# Designing a nanobody against endoribonuclease YbeY

A binder that covers a surface mixing hydrocarbon, charge and backbone has to compensate for the water it displaces from every polar group. The chosen site on endoribonuclease YbeY, from Actinomycetota, poses this problem across its helices and loops. All structures and outcomes here reflect computational predictions, not experiments.

Target sequence: MTIEVTNTSGRLVPSDEITSLLTFAMGQLNLNPECDLNVGFIDDDYMTQLHIKWMDEPGSTDVLSFPMDMPENEGDVVTLGDIMISPVFAADQARVAGHSAEDEIYILATHALLHIIGYDHADSAEERVMFALQEKIVENWKNK

Starting nanobody: EVQLVESGGGLVQAGGSLRLSCVASGITSGFFGMAWYRQPPGNERDWVATIVGQFTVYADSVKGRFTVSRDNAKNTLYLQMNSLEPEDTATYYCWDRNNKIWGQGTLVTVSS

Computed backbone of the complex, before any changes:
Amino acid sequence: MTIEVTNTSGRLVPSDEITSLLTFAMGQLNLNPECDLNVGFIDDDYMTQLHIKWMDEPGSTDVLSFPMDMPENEGDVVTLGDIMISPVFAADQARVAGHSAEDEIYILATHALLHIIGYDHADSAEERVMFALQEKIVENWKNK
Amino acid sequence: EVQLVESGGGLVQAGGSLRLSCVASGITSGFFGMAWYRQPPGNERDWVATIVGQFTVYADSVKGRFTVSRDNAKNTLYLQMNSLEPEDTATYYCWDRNNKIWGQGTLVTVSS
């Protein structure tokens, strides 16, 4: 299994869909789908601890990503990194945004994968690409 | 060592078309994205288009007129530019995101 999903959040989460989505996303991005990726659904208390420890910021957040290795060649299999999602925080964002908690989680997981492969928000071009890619990936995945 | 060499620039009339090429030397270029940027005379370098995996993304100013594509067998990135306008005048650069390298640039001049 190349994608490991764990859930210590105490909430129902779309674990099978996340595995399917991220496997699909890796293929769409020309990453080997056998690359390892860990996804943790965590409660807000643990997310707060991680947010302080790794970002030096107070409070909870929706998602954190922790990059590890990058393939040198398209066929290489590596450990890409870890993604941590707060389903409680995501559900609140989904309510404000006007879509389902599951849809928000799909967006966040895909967004985190793009962060792991080196996209960020500091450059407006990178941000435009990230937004377009995550939207296209989730849409394509839903329509396959 | 990875190098990027752009070609295909030149002088073209408004409404015309050009196809730019960016040939990469080395095996690993373009895995996690390649892009075209342009630098108009006296201005900063602006993003034009990105190709990553199965996807292409364009700046609003070129969407519908420009097409980026990649030929992996030739290790070449292309930019097809149609309906050119004088504001498209710039030095065009390719960028390999994975290796963090720029090409030398190719000048496109669009006359009115």

Numbering is sequential along each chain, without an antibody scheme. Substitutions always belong to the binder, and each variant is compared with the parent sequence, the best design so far.

## F to D at position 55, R to Q at position 97

Bearing these substitutions, the binder is predicted to bind with roughly unchanged strength. In CDR2, F55 lies against target Q28, L29, L133, K136 and I137; D55 keeps only K136 and hydrogen bonds to N140. In CDR3, Q97 loses arginine's salt bridge to target E126 but still hydrogen bonds to the G118 backbone. A new salt bridge from binder D46 to target R128 may compensate. The parent stays.

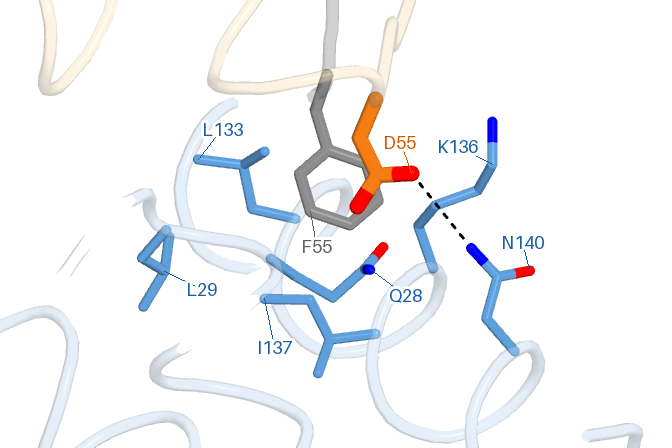
F to D at position 55 near target L133, K136 and N140, with the old side chain gray, the new one orange and target residues blue. Only one of the repeated predictions is pictured each time, with dashes for its possible hydrogen bonds; a bond that most other predictions lack is treated as absent in the text.

## R to S at position 97

The binder bearing this serine is predicted to stick less well than the parent. R97 reaches the target's I117 and G118 backbone and E126 carboxylate, whereas S97 only grazes Y119. Serine is probably too short to serve these polar partners, and it is dropped.

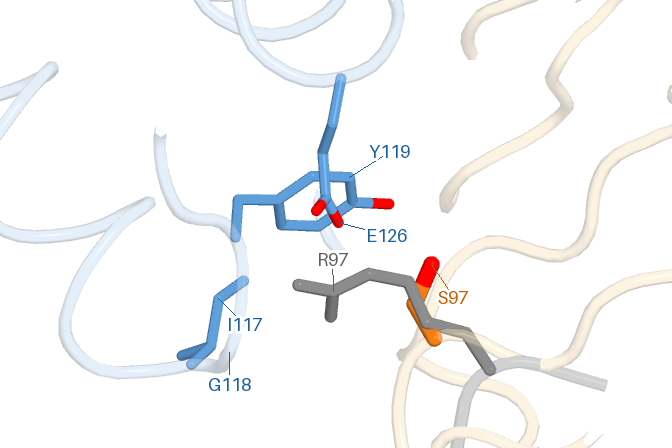
R to S at position 97 beside target I117, G118, Y119 and E126.

## F to Y at position 31

Under this CDR1 substitution, predicted binding is essentially unaffected. F31 rests on target N73 and E74. Y31 instead contacts target N30, L31, P71 and E74 and hydrogen bonds to the P71 backbone. The new bond may merely repay the cost of dehydrating the hydroxyl. Phenylalanine stays.

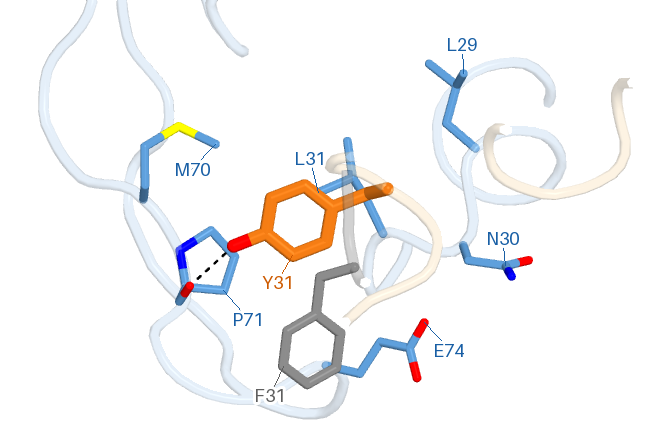
F to Y at position 31 near target L31, P71 and E74, with the old binder overlaid on the new pose.

## V to L at position 52, Q to T at position 54

In this variant, modelled recognition of the target is far poorer. V52 touches target L133, and L52 adds L29, I117 and Y119. T54 keeps glutamine's backbone pairing with target Q28 and adds hydrogen bonding to that residue. These richer contacts do not explain the loss, and neither substitution is kept.

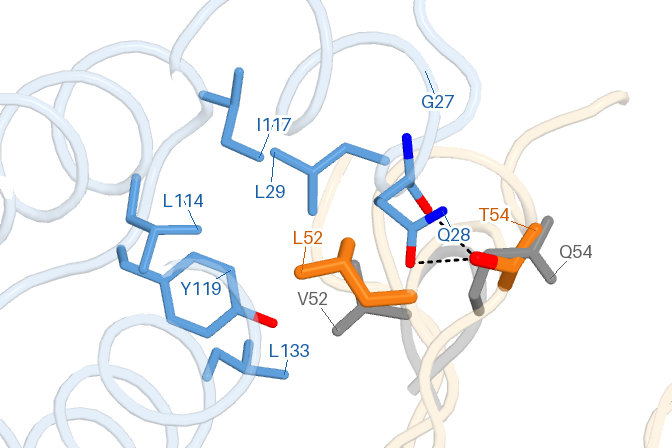
V to L at position 52 and Q to T at position 54 near target Q28, L29, Y119 and L133.

## V to T at position 57

Bearing threonine here, the binder is expected to bind much less strongly. V57 in CDR2 covers target V129 and A132. T57 scarcely reaches A132, and neighbouring binder T56 loses its backbone hydrogen bond to target K136. Threonine resembles valine in shape, so the likely problem is a hydroxyl facing a nonpolar helix surface. Valine stays.

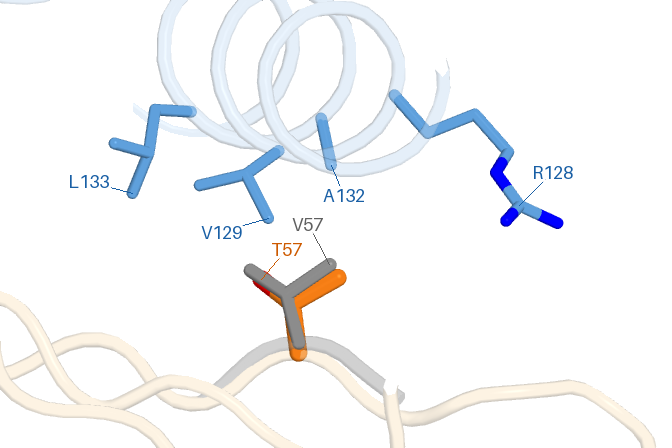
V to T at position 57 opposite target V129 and A132.

## F to Y at position 31, T to D at position 56

The binder bearing this pair is predicted to stick about as well as the parent. Y31 again hydrogen bonds to the target's P71 backbone, while D56 gives up threonine's backbone bond to target K136 and finds no lasting partner. That bond seems dispensable in this setting. The parent is retained.

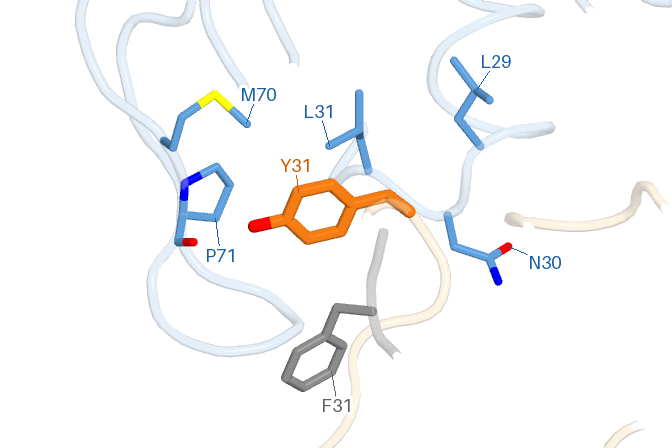
F to Y at position 31 near target L31, M70 and P71, with the old binder overlaid on the new pose.

## V to M at position 52, G to T at position 53

Under these substitutions, computed binding is far worse. In the parent, V52 meets target L133 and G53 skims Q28, L29 and N30. The variant has no reliable placement on the target, so crowding by the larger side chains is only a conjecture. Both are discarded.

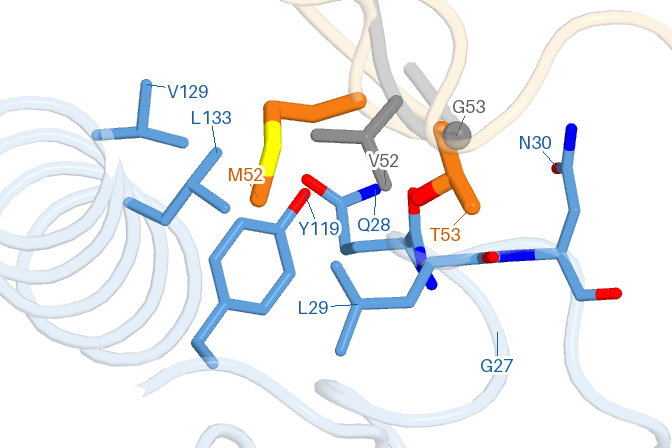
V to M at position 52 and G to T at position 53 near target Q28, L29 and L133, with the variant overlaid on the earlier pose.

## T to I at position 50, R to I at position 97

In this variant, predicted recognition is much poorer, and its position on the target is uncertain. The parent's T50, in CDR2, touches target V129. Isoleucine at 97 cannot supply arginine's side-chain hydrogen bonds or salt bridge, a plausible cost, although I50 may also contribute. Neither is kept.

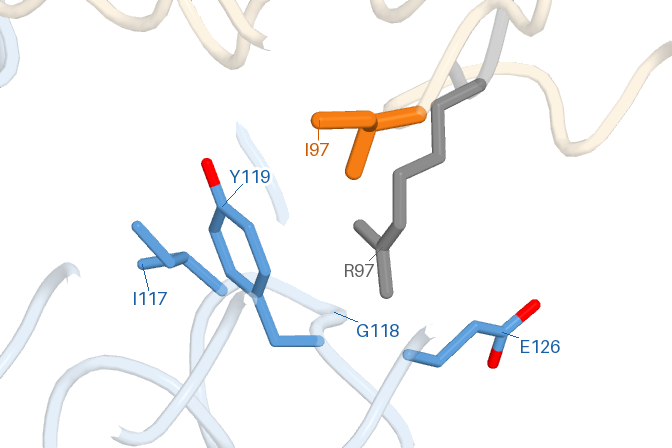
R to I at position 97 with target I117, G118, Y119 and E126.

## F to L at position 32, R to K at position 97

Bearing these substitutions, the binder is predicted to bind more strongly. In CDR1, L32 gives up phenylalanine's contacts with target L31 and P71 but retains M70, I117 and the backbone hydrogen bond to Y119. K97 preserves the bond to target G118 and the salt bridge to E126. Both conserve the local chemistry, though the contacts do not reveal the source of the gain. This variant becomes the parent.

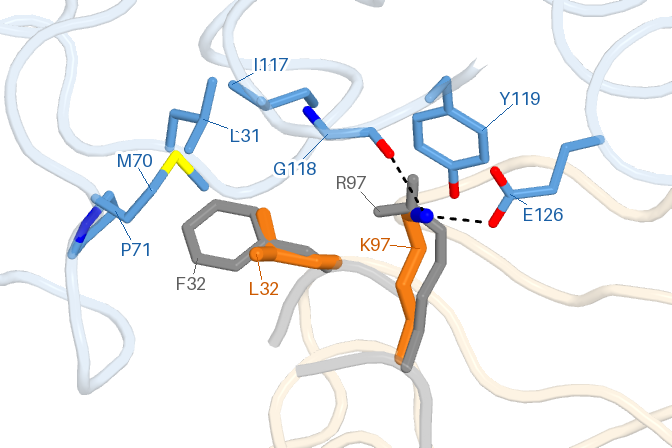
F to L at position 32 and R to K at position 97 near target M70, I117, Y119 and E126.

## F to Q at position 31, G to L at position 33

The binder bearing this pair is predicted to stick far less well than the parent. F31 lies on target L31, P71, N73 and E74, while Q31 makes no stable contact. Glycine at 33 only brushes target Y119; leucine presses against I117, G118 and Y119, and binder L32 loses its backbone bond to Y119. Losing the ring, displacing CDR1, or both could be responsible. The parent stays.

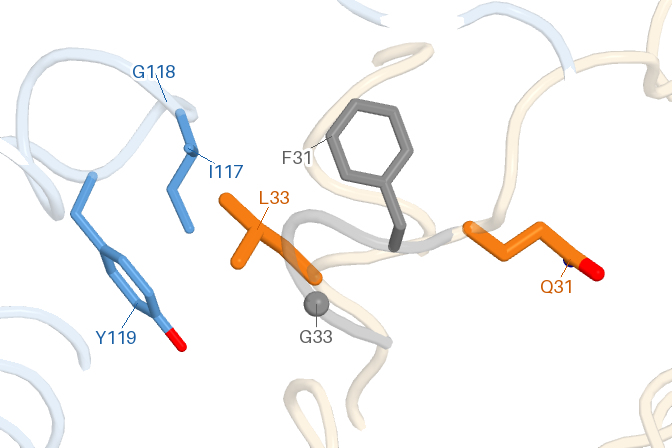
F to Q at position 31 and G to L at position 33 with target I117, G118 and Y119, the old binder overlaid on the new pose.

## G to N at position 53, K to R at position 97

Under these substitutions, predicted binding is better. Where glycine hardly meets the target, N53 hydrogen bonds to the Q28 backbone and rests on N30. R97 keeps lysine's links to target G118 and E126 and adds a hydrogen bond to Y119. Either could help, despite the loss of binder Q54's backbone pairing with target Q28. Both pass into the new parent.

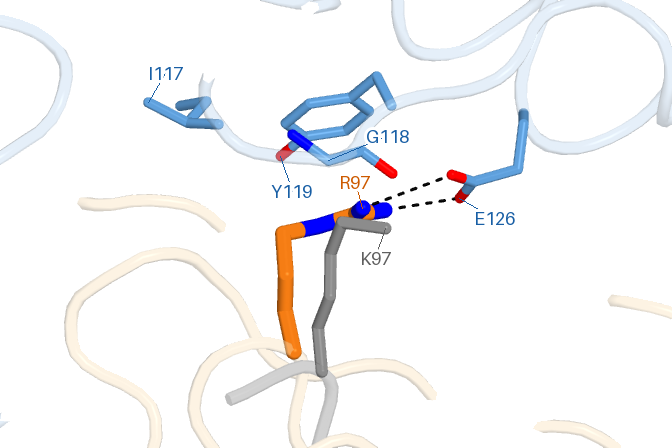
K to R at position 97 beside target G118, Y119 and E126.

## R to L at position 97, N to Q at position 98

In this variant, modelled recognition is far poorer. L97 still touches target Y119 but loses arginine's hydrogen bonds and salt bridge. N98 only grazes target P71, whereas Q98 hydrogen bonds to the E72 backbone. That addition probably cannot offset the polar partners abandoned at 97. Both substitutions are dropped.

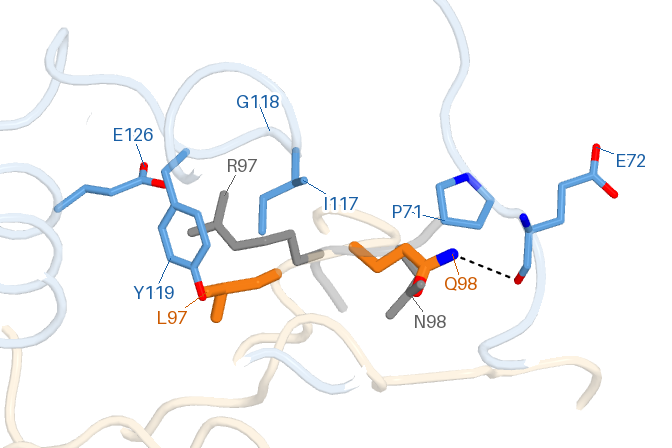
R to L at position 97 and N to Q at position 98 near target E72, Y119 and E126.

## F to Y at position 31

Bearing tyrosine in this newer background, the binder is expected to bind with about the same strength. The ring leaves target N30 and E72 through E74 for L31 and I117, and hydrogen bonds to the P71 backbone. Meanwhile, binder R97 loses contact with target Y119. Gains and losses appear to balance, and F31 stays.

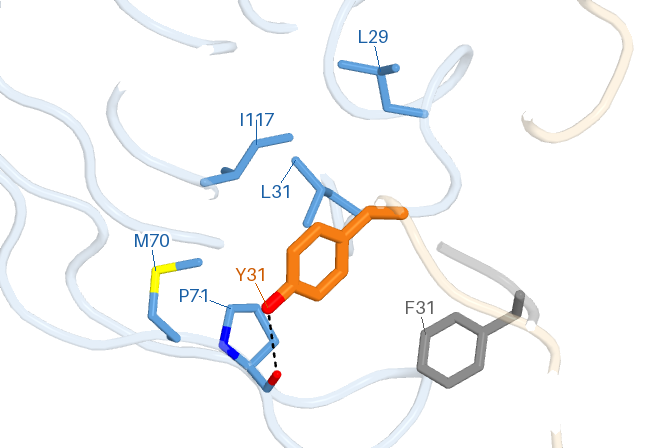
F to Y at position 31 near target L31, P71 and I117, with the old binder overlaid on the new pose.

## N to T at position 53, Y to W at position 58

The binder bearing this pair is predicted to stick less well than the parent. T53 keeps the hydrogen bond to the target's Q28 backbone, and W58 keeps tyrosine's backbone bond to target R128. However, binder F31 loses its hold on target N30, suggesting an indirect cost that cannot be assigned to either substitution. The parent stays.

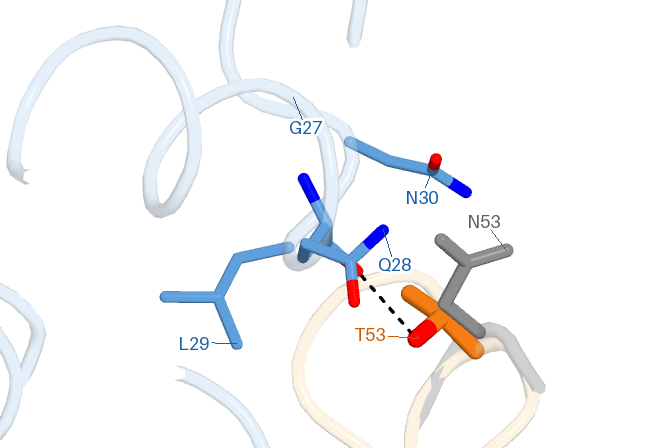
N to T at position 53 beside target Q28, L29 and N30.

## F to L at position 55

Under this substitution, computed binding is better. L55 releases target Q28 but still lies against L133, K136 and I137. Binder V52 gains target L29, N53 moves its hydrogen bond to the target's G27 backbone, and binder D46 pairs with target R128. The smaller hydrophobic side chain may let CDR2 settle more comfortably against the helices. This variant becomes the parent.

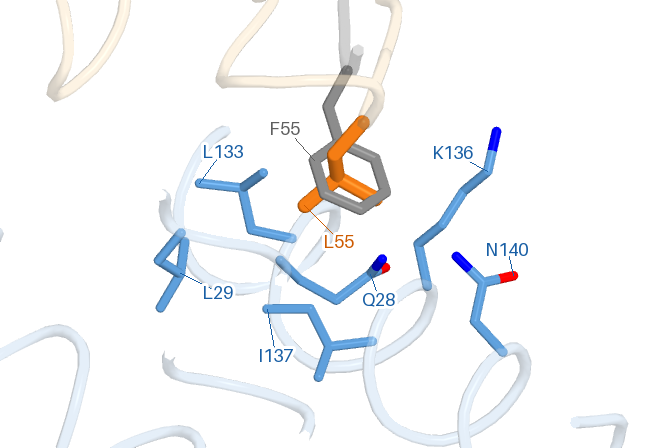
F to L at position 55 against target L133, K136 and I137.

## T to I at position 50, V to P at position 57

In this variant, predicted recognition is much poorer. T50 only skims target V129, whereas I50 contacts V129 and L133. P57 keeps valine's contacts with target L133 and K136 but loses A132, and binder F31 loses its backbone bond to target N30. Proline may distort the backbone, or isoleucine may shift the binder. Neither is kept.

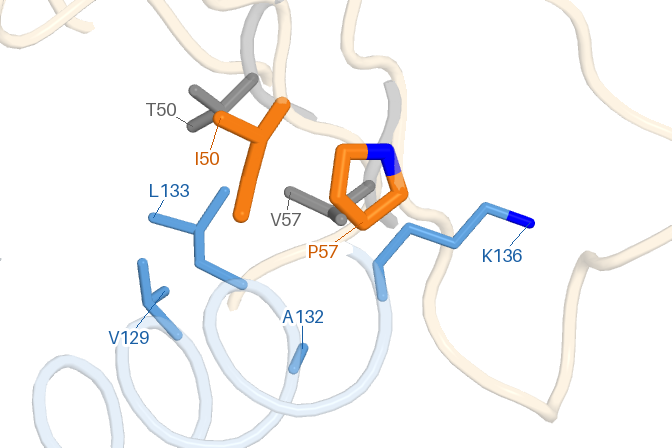
T to I at position 50 and V to P at position 57 near target V129, A132 and L133.

## The resulting design

The best design carries F to L at position 32, G to N at position 53 and F to L at position 55, with arginine restored at 97. It is predicted to bind far better than the starting nanobody, through a confidently modelled interface.

Final sequence: EVQLVESGGGLVQAGGSLRLSCVASGITSGFLGMAWYRQPPGNERDWVATIVNQLTVYADSVKGRFTVSRDNAKNTLYLQMNSLEPEDTATYYCWDRNNKIWGQGTLVTVSS

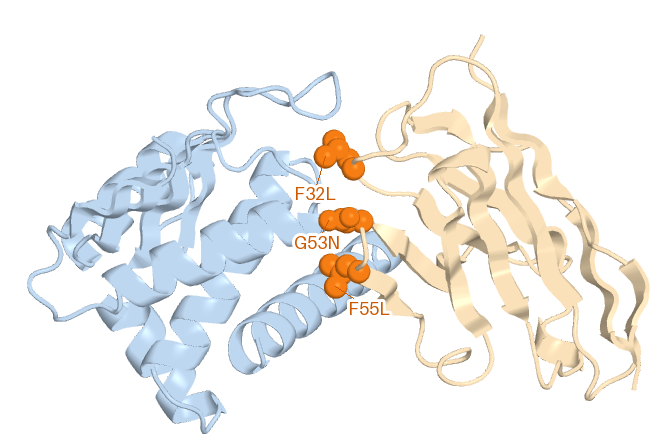
The whole final complex, with the target pale blue, the binder pale orange and side chains that differ from the start as orange spheres.

## What this target wants from a binder

The predictions favor modest hydrophobic side chains against the target's helices: V57 on A132 and L133, L55 on L133 and I137, and V52 on L29. Framework W47 covers target V129 and A132, while binder D46 pairs with R128. Position 57 is sensitive even to threonine, whereas 55 tolerates aspartate in one combination.

At binder position 97, they favor a long polar side chain able to reach target G118 or Y119, preferably arginine or lysine to pair with E126, although glutamine is tolerated in one pairing. Position 31 suits an aromatic ring near target P71. L32 and N53 belong to improved variants, but neither is tested alone.

The predictions disfavor serine at 97. Variants with a nonpolar residue at 97, isoleucine at 50, or added bulk at 33 or 52 also fare badly, though always alongside a second substitution. Extra contacts alone do not ensure better predicted binding.